The target is an Imm32 family immunity protein from Microbulbifer.

Target sequence: AAPAGGVNQYMKIFGYSRHGDETLLELAEATISASPEALRDIASFLLECADGIEKGGESWEHEHFKSQDVSAPRLIVYNSASE

Starting minibinder sequence: SSERETRLRIAIIAVLENIEPLLRQRARQDPERAAAYRRLADKVEDFDRKELKSLSLDEQRRRAKEILRSDIRRFERVGDREAVAILRRLLARL

Predicted structure:
């Protein structure tokens, strides 16, 4: 069931601009432009994070996606329950 | 945790995510200093994985800033202006 008044609990996306200031933005939308291989790598990582959160609960804090492409944007999954 | 604290935790984690690969990239580019850079990258990874949870948010922020300042001094000494600029922008987030 959807949480009452808790739309933010489902998902938030934060980011920094590539060439911009030091301000962390909460994004209303994000677009992923990636090859099928990159998408599969990201999907596998997200599934691993979901499994980790289910097993570890509050003890699972965050994980970093390890991309082979040094020019790719960074991707981090953060568990707000770990606070 | 307040929204402000959550945003700071995210900022710290993001800073560490950018420091480690910078160091590993420089290790690949500079064989003379590669071992030193890899050792520093490993320390950042260990801090992220093993120490953050045990530290207060204030201590996490302080430690992240010290890592950045130390790395800035290191790259200033070797004349790597690009790395210095990157690290200064990361420091400004905190």
């Amino acid at each position: 069931a959807a949480p009452a008044g808790g739309v933010n609990q489902y998902m938030k996306i934060f980011g920094y601009s590539r060439h911009g200031d030091e301000t962390l933005l909460e994004l209303a939308e994000a677009t992923i432009s990636a090859s099928p291989e990159a998408l599969r790598d990201i999907a596998s990582f997200l599934l691993e994070c979901a499994d980790g959160i289910e097993k570890g609960g509050e003890s699972w804090e965050h994980e970093h996606f390890k991309s082979q492409d040094v020019s790719a944007p960074r991707l981090i999954v953060y568990n707000s329950a770990s606070e | 945790s307040s929204e402000r604290e959550t945003r700071l935790r995210i900022a710290i984690i993001a800073v560490l995510e950018n420091i480690e690969p910078l160091l590993r990239q420089r290790a690949r580019q500079d064989p003379e200093r590669a071992a030193a850079y890899r050792r520093l990258a490993d320390k950042v990874e260990d801090f992220d994985r093993k120490e953050l949870k045990s530290l207060s948010l204030d201590e996490q922020r302080r430690r992240a800033k010290e890592i950045l300042r130390s790395d800035i001094r290191r790259f200033e000494r070797v004349g790597d202006r690009e790395a210095v600029a990157i690290l200064r922008r990361l420091l400004a987030r905190l």

Every structure and outcome here is a prediction, with no binding measurements behind it.

## Variant 1: positions 6 and 18

Mutating the binder's Thr6 to Tyr and Asn18 to Tyr gives a variant that underperforms the starting design in silico. Both sit in helix 1, where Thr6 hydrogen-bonds to the target's Glu83 and Asn18 grazes its Arg74. With the tyrosines in place, the binder has no reliable placement on the target. The rings may be too bulky, but either could be responsible.

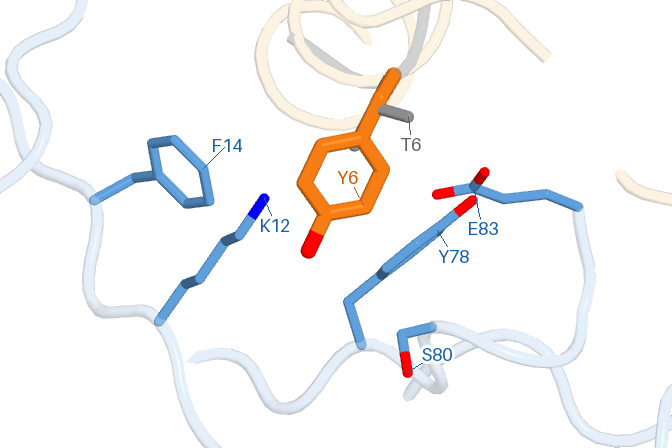
Thr6 to Tyr near the target's Phe14, Tyr78 and Glu83, with the old side chain gray, the new one orange and target residues blue. Here and below, any dashes link polar atoms that lie close in one sampled model; the description keeps to bonds found in a majority of the models.

## Variant 2: positions 9 and 21

With Arg9 to Tyr and Pro21 to Asp, both in helix 1, the modelled interaction gets stronger than in the starting design. Arg9 lay against the target's Tyr78 and Glu83. The tyrosine keeps the Tyr78 contact and hydrogen-bonds to the target's Glu61 and His62. Pro21 merely rested on the target's Arg74, whereas Asp21 adds a salt bridge to it.

Elsewhere, the binder's Arg7 gains a salt bridge to the target's Glu26, while its Ile13 loses contact with Tyr78. Both new side chains look chemically well matched, so the credit can't be divided. This variant becomes the current lead.

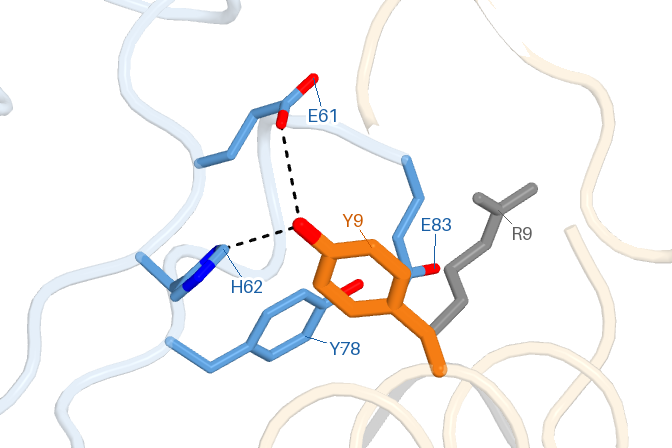
Arg9 to Tyr, with the target's Glu61, His62, Tyr78 and Glu83.

## Variant 3: position 93

Arg93 to Tyr, in the binder's helix 4, underperforms the current lead in silico by a wide margin. The arginine lies against the target's Tyr16 and Glu22 and forms a salt bridge with the latter. Tyrosine cannot supply that positive charge, and the complex no longer has a dependable predicted arrangement. I read this as a sign that the charge pair helps anchor helix 4.

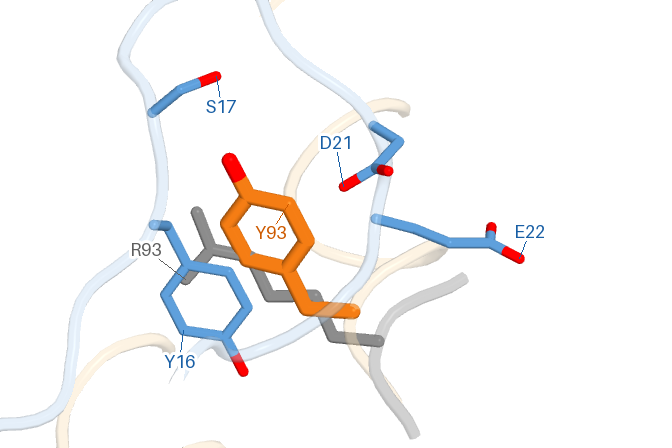
Arg93 to Tyr beside the target's Tyr16 and Glu22.

## Variant 4: positions 14 and 25

Ala14 to Ser plus Gln25 to Glu, both in helix 1, outperforms the current lead in silico. Binder residue 14 only brushes the target's Tyr16 and Ile76 before and after, and residue 25 has no lasting target contact in either form. Elsewhere, the binder's Tyr9 settles against the target's His62, and Ala92 against Glu22. The mutated residues' own contacts don't explain the gain. Both mutations carry forward in the new lead.

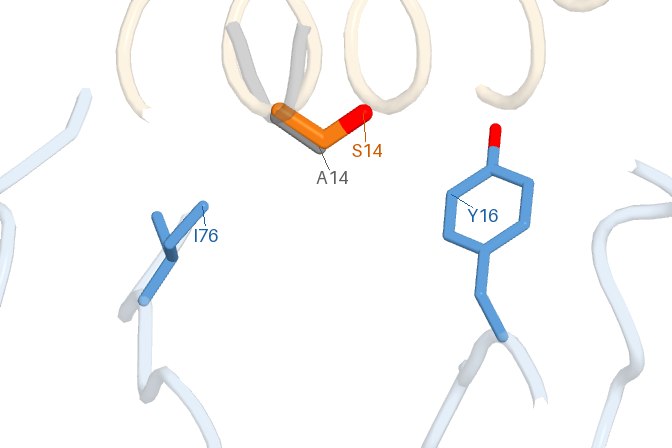
Ala14 to Ser, with the target's Tyr16 and Ile76.

## Variant 5: positions 9 and 14

When the binder takes Tyr9 to Ser and Ser14 to Phe, the modelled interaction becomes much weaker, and no trustworthy binding arrangement emerges. Serine is probably too short to replace Tyr9's contacts with the target's Glu61, His62 and Tyr78. Phenylalanine, meanwhile, may crowd the space by the target's Tyr16 and Ile76. Either could account for the drop.

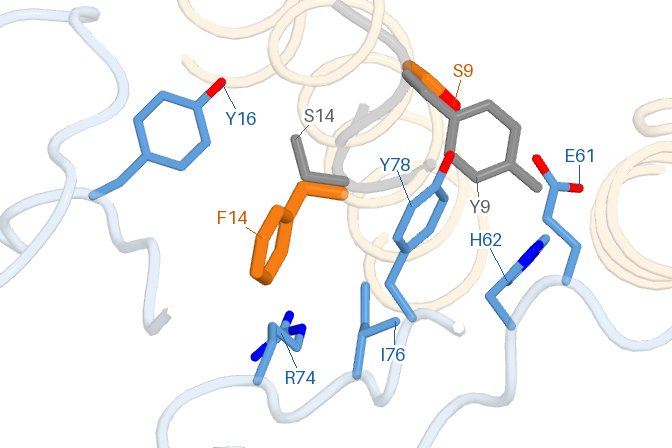
Tyr9 to Ser and Ser14 to Phe, with the target's Tyr16, Glu61, His62, Ile76 and Tyr78.

## Variant 6: positions 10 and 92

The combination of Ile10 to Tyr in helix 1 and Ala92 to Tyr in helix 4 underperforms the current lead in silico. Ile10 sits on the target's hydrophobic Phe14 and Leu24, and the tyrosine keeps both while also reaching Tyr78. Binder residue 92 touches the target's Glu22 either way. However, the binder's Arg7 loses its hydrogen bond to the target's Leu24 backbone, so the extra bulk may disturb the neighboring fit.

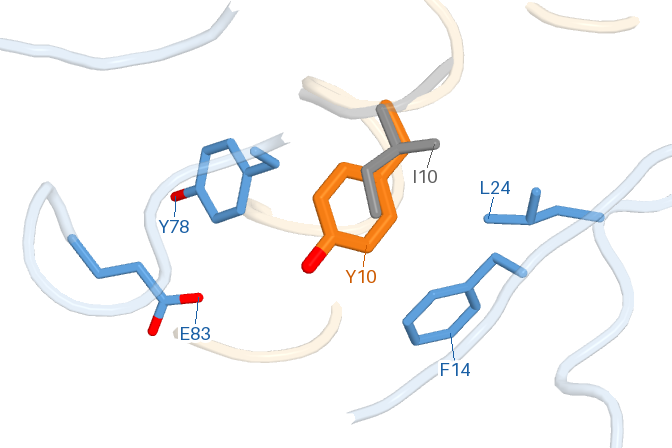
Ile10 to Tyr among the target's Phe14, Leu24 and Tyr78.

## Variant 7: positions 7 and 10

Arg7 to Asn together with Ile10 to Phe weakens the modelled interaction. The shorter Asn7 still touches the target's Leu24 but lacks arginine's hydrogen bond to its backbone. Phe10 adds a contact with the target's Tyr78, as tyrosine did. Along helix 1, though, Thr6, Tyr9 and Asn18 lose their packing against the target's Tyr78, His62 and Arg74, respectively. Both variants with a ring at position 10 lose the backbone hydrogen bond, but neither tests the ring alone.

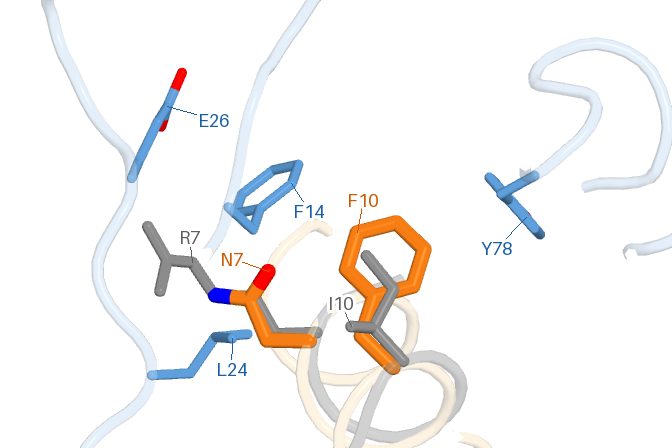
Ile10 to Phe and Arg7 to Asn, with the target's Phe14, Leu24, Glu26 and Tyr78.

## Variant 8: position 14

Reverting the binder's Ser14 to Ala underperforms the current lead in silico. Both side chains only skim the target's Tyr16 and Ile76, so the contacts offer no explanation. Since Glu25 stays in the binder, this comparison does isolate the serine, and it suggests that Ser14 contributed to the gain in variant 4.

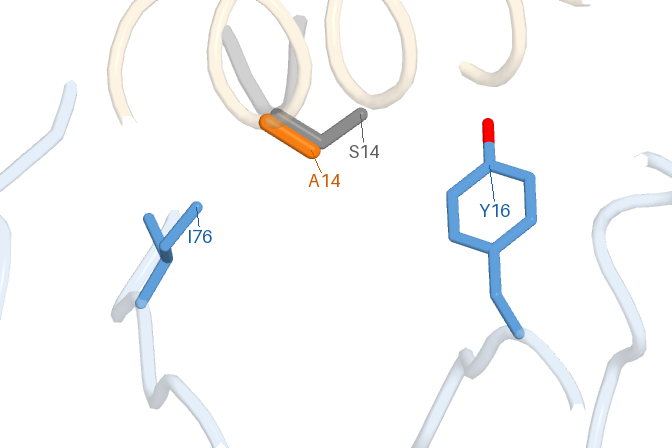
Ser14 to Ala near the target's Tyr16 and Ile76.

## Variant 9: position 60

The modelled interaction strengthens with Gln60 to Arg, in the binder's helix 3. Glutamine made no persistent contact, while the longer, positive arginine forms a salt bridge with Glu61 in a target loop.

The binder's Tyr9 gives up its hydrogen bonds to the target's Glu61 and His62 and now lies against Glu83. Its Ile13 regains the target's Tyr78 as Thr6 leaves it. The new charge pair plausibly outweighs the lost hydrogen bonds, and this variant takes over as the current lead.

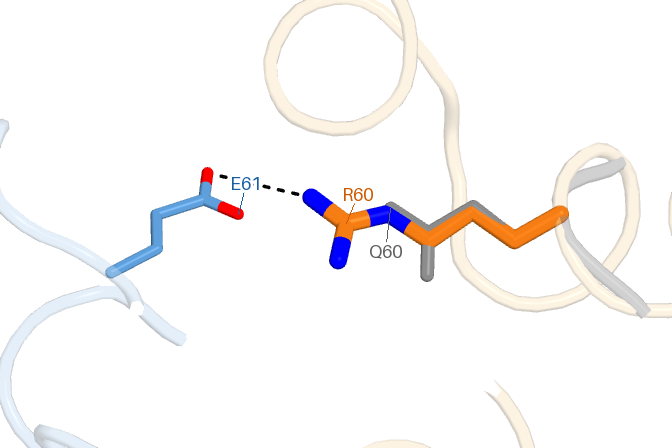
Gln60 to Arg, with the target's Glu61.

## Variant 10: positions 3 and 93

Glu3 to Pro with Arg93 to Glu heavily underperforms the current lead in silico. Proline in helix 1 removes a like-charge encounter with the target's Glu26, though it makes no stable contact itself. Glu93 replaces the salt bridge to the target's Glu22 with a like charge and hardly reaches Tyr16 or Glu22. The binder's Ala92 also loses Glu22, and Arg7 loses its hydrogen bond to the target's Leu24. Given variant 3, I suspect the charge reversal, but the proline could contribute.

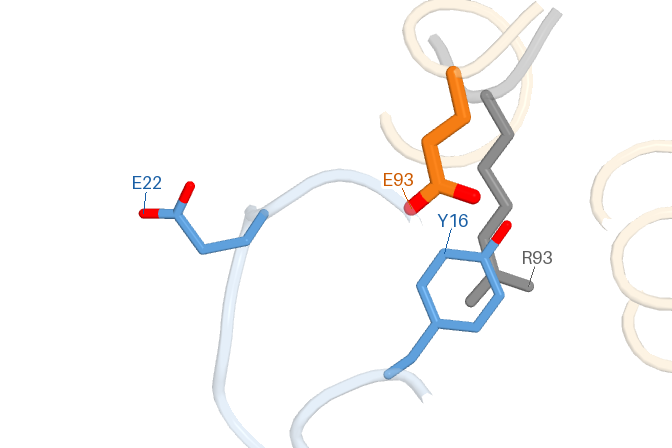
Arg93 to Glu beside the target's Tyr16 and Glu22.

## Variant 11: positions 1 and 9

Changing Ser1 to Ile and Tyr9 to Ile makes the modelled interaction weaker. At the binder's N-terminus, Ile1 still touches the target's Glu83 but has no hydroxyl, and the hydrogen bond disappears. Ile9 keeps the target's Tyr78 but not Glu83, and the binder's Ile10 and Ile13 both come off Tyr78. Lost polar contact and looser packing are both plausible causes.

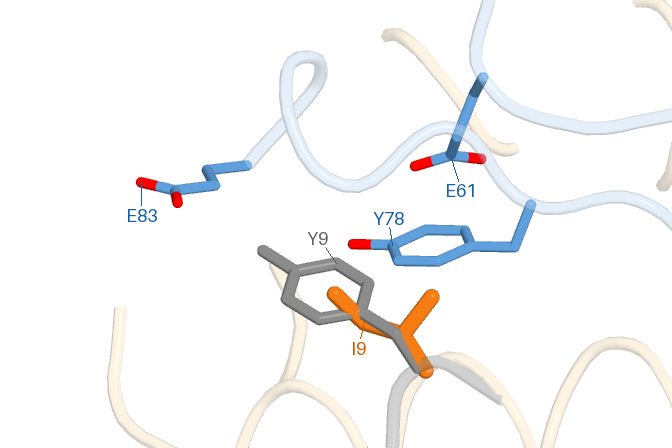
Tyr9 to Ile, with the target's Glu61, Tyr78 and Glu83.

## Variant 12: positions 10 and 48

A far weaker modelled interaction follows from Ile10 to Ala and Asp48 to Arg, with the binder's position left uncertain. Ile10 covered the target's Phe14, Leu24 and Tyr78, which alanine's methyl group is unlikely to manage. Asp48, in helix 2, hydrogen-bonded to the target's His62 and His64, and a long cation is a poor substitute for that compact acceptor. The two effects can't be separated.

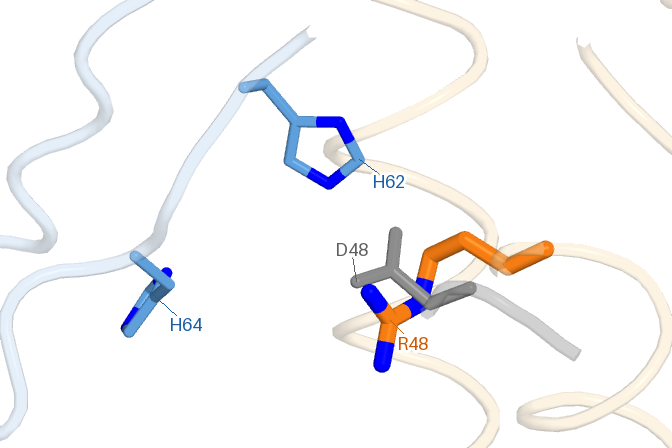
Asp48 to Arg next to the target's His62 and His64.

## Variant 13: position 89

On its own, Arg89 to Glu in helix 4 underperforms the current lead in silico. Arg89 rests against the target's Glu22, whereas the glutamate only grazes the target's Gly20. The binder's Arg93 also loses its salt bridge to Glu22. A negative charge here probably repels this acidic loop and unsettles the neighboring pair.

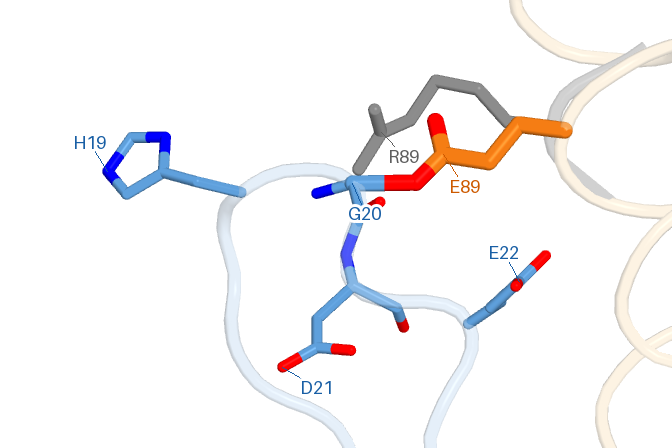
Arg89 to Glu by the target's His19, Gly20, Asp21 and Glu22.

## Variant 14: position 49

Arg49 to Lys, in helix 2, leaves the modelled interaction essentially unchanged. Neither side chain keeps a contact with the target and both are positive, which likely explains the indifference. The current lead retains Arg49.

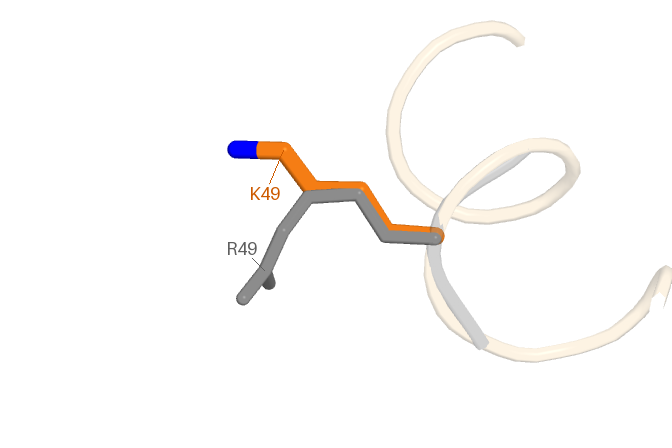
Arg49 to Lys, with no target residue close enough to draw.

## Variant 15: position 60

With Arg60 to Leu in the binder, the modelled interaction gets much weaker. Leucine loses the salt bridge to the target's Glu61 and finds no steady partner. The binder's Tyr9 recovers its hydrogen bonds to Glu61 and His62, while Ile13 leaves the target's Tyr78, much as when position 60 was glutamine. Those hydrogen bonds apparently cannot make up for the arginine.

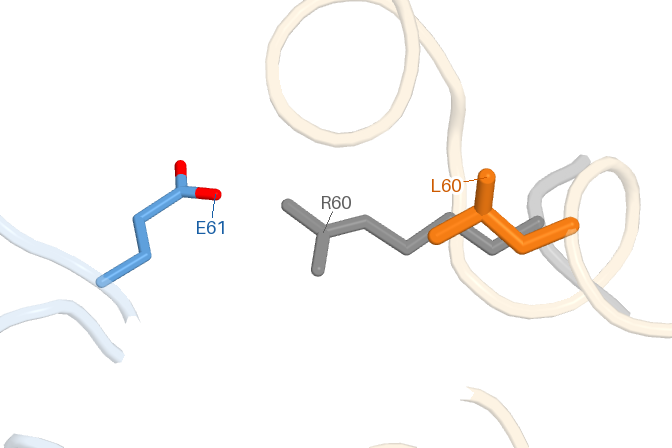
Arg60 to Leu, with the target's Glu61.

## Variant 16: position 13

Ile13 to Ser, in helix 1, greatly underperforms the current lead in silico. Isoleucine spans His62, Ile76 and Tyr78 on the target's strands. Serine keeps His62 and even hydrogen-bonds to it, but loses Ile76 and Tyr78. Hydrophobic coverage seems to matter much more here than the added polar contact.

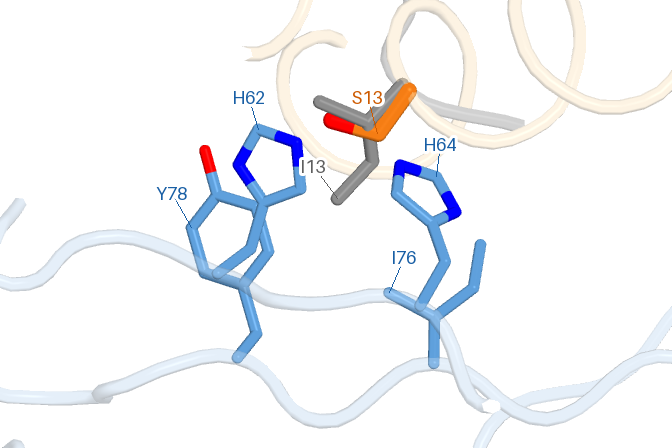
Ile13 to Ser among the target's His62, His64, Ile76 and Tyr78.

## The resulting design

The best design overall is variant 9, which carries Arg9 to Tyr, Ala14 to Ser, Pro21 to Asp, Gln25 to Glu and Gln60 to Arg. It far outperforms the starting design in silico, and its interface is predicted with confidence.

Final sequence: SSERETRLYIAIISVLENIEDLLRERARQDPERAAAYRRLADKVEDFDRKELKSLSLDERRRRAKEILRSDIRRFERVGDREAVAILRRLLARL

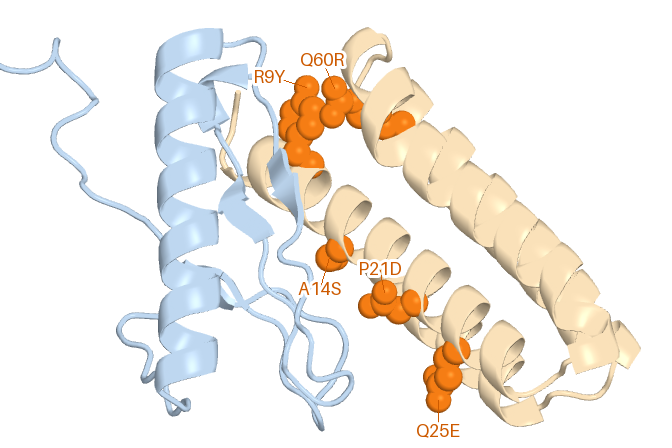
The final complex, with the target pale blue, the binder pale orange and the side chains that differ from the start as orange spheres.

The predictions favor a hydrophobic center on helix 1, with Ile10 and Ile13 covering the target's Phe14, Leu24, Ile76 and Tyr78, and Tyr9 alongside. The evidence is clearest for Ile13, since positions 9 and 10 change only with other mutations. Serine is preferred to alanine at binder position 14, for reasons that remain unclear.

Around that center, they favor complementary charges, especially the binder's Arg60 against the target's Glu61, and Arg89 and Arg93 against Glu22. The best design also pairs its Asp21 with the target's Arg74 and its Arg7 with Glu26 and the Leu24 backbone. Its Asp48 hydrogen-bonds to the target's His62 and His64, and its Ser1 and Thr6 to Glu83, though none of these is tested alone.

The predictions argue against acidic binder residues near the target's Glu22, uncharged replacements for Arg60 or Arg93, and a small polar residue at position 13. More tentatively, they discourage bulky rings at binder positions 6, 10, 14, 18 and 92, which appear only in paired mutations that underperform.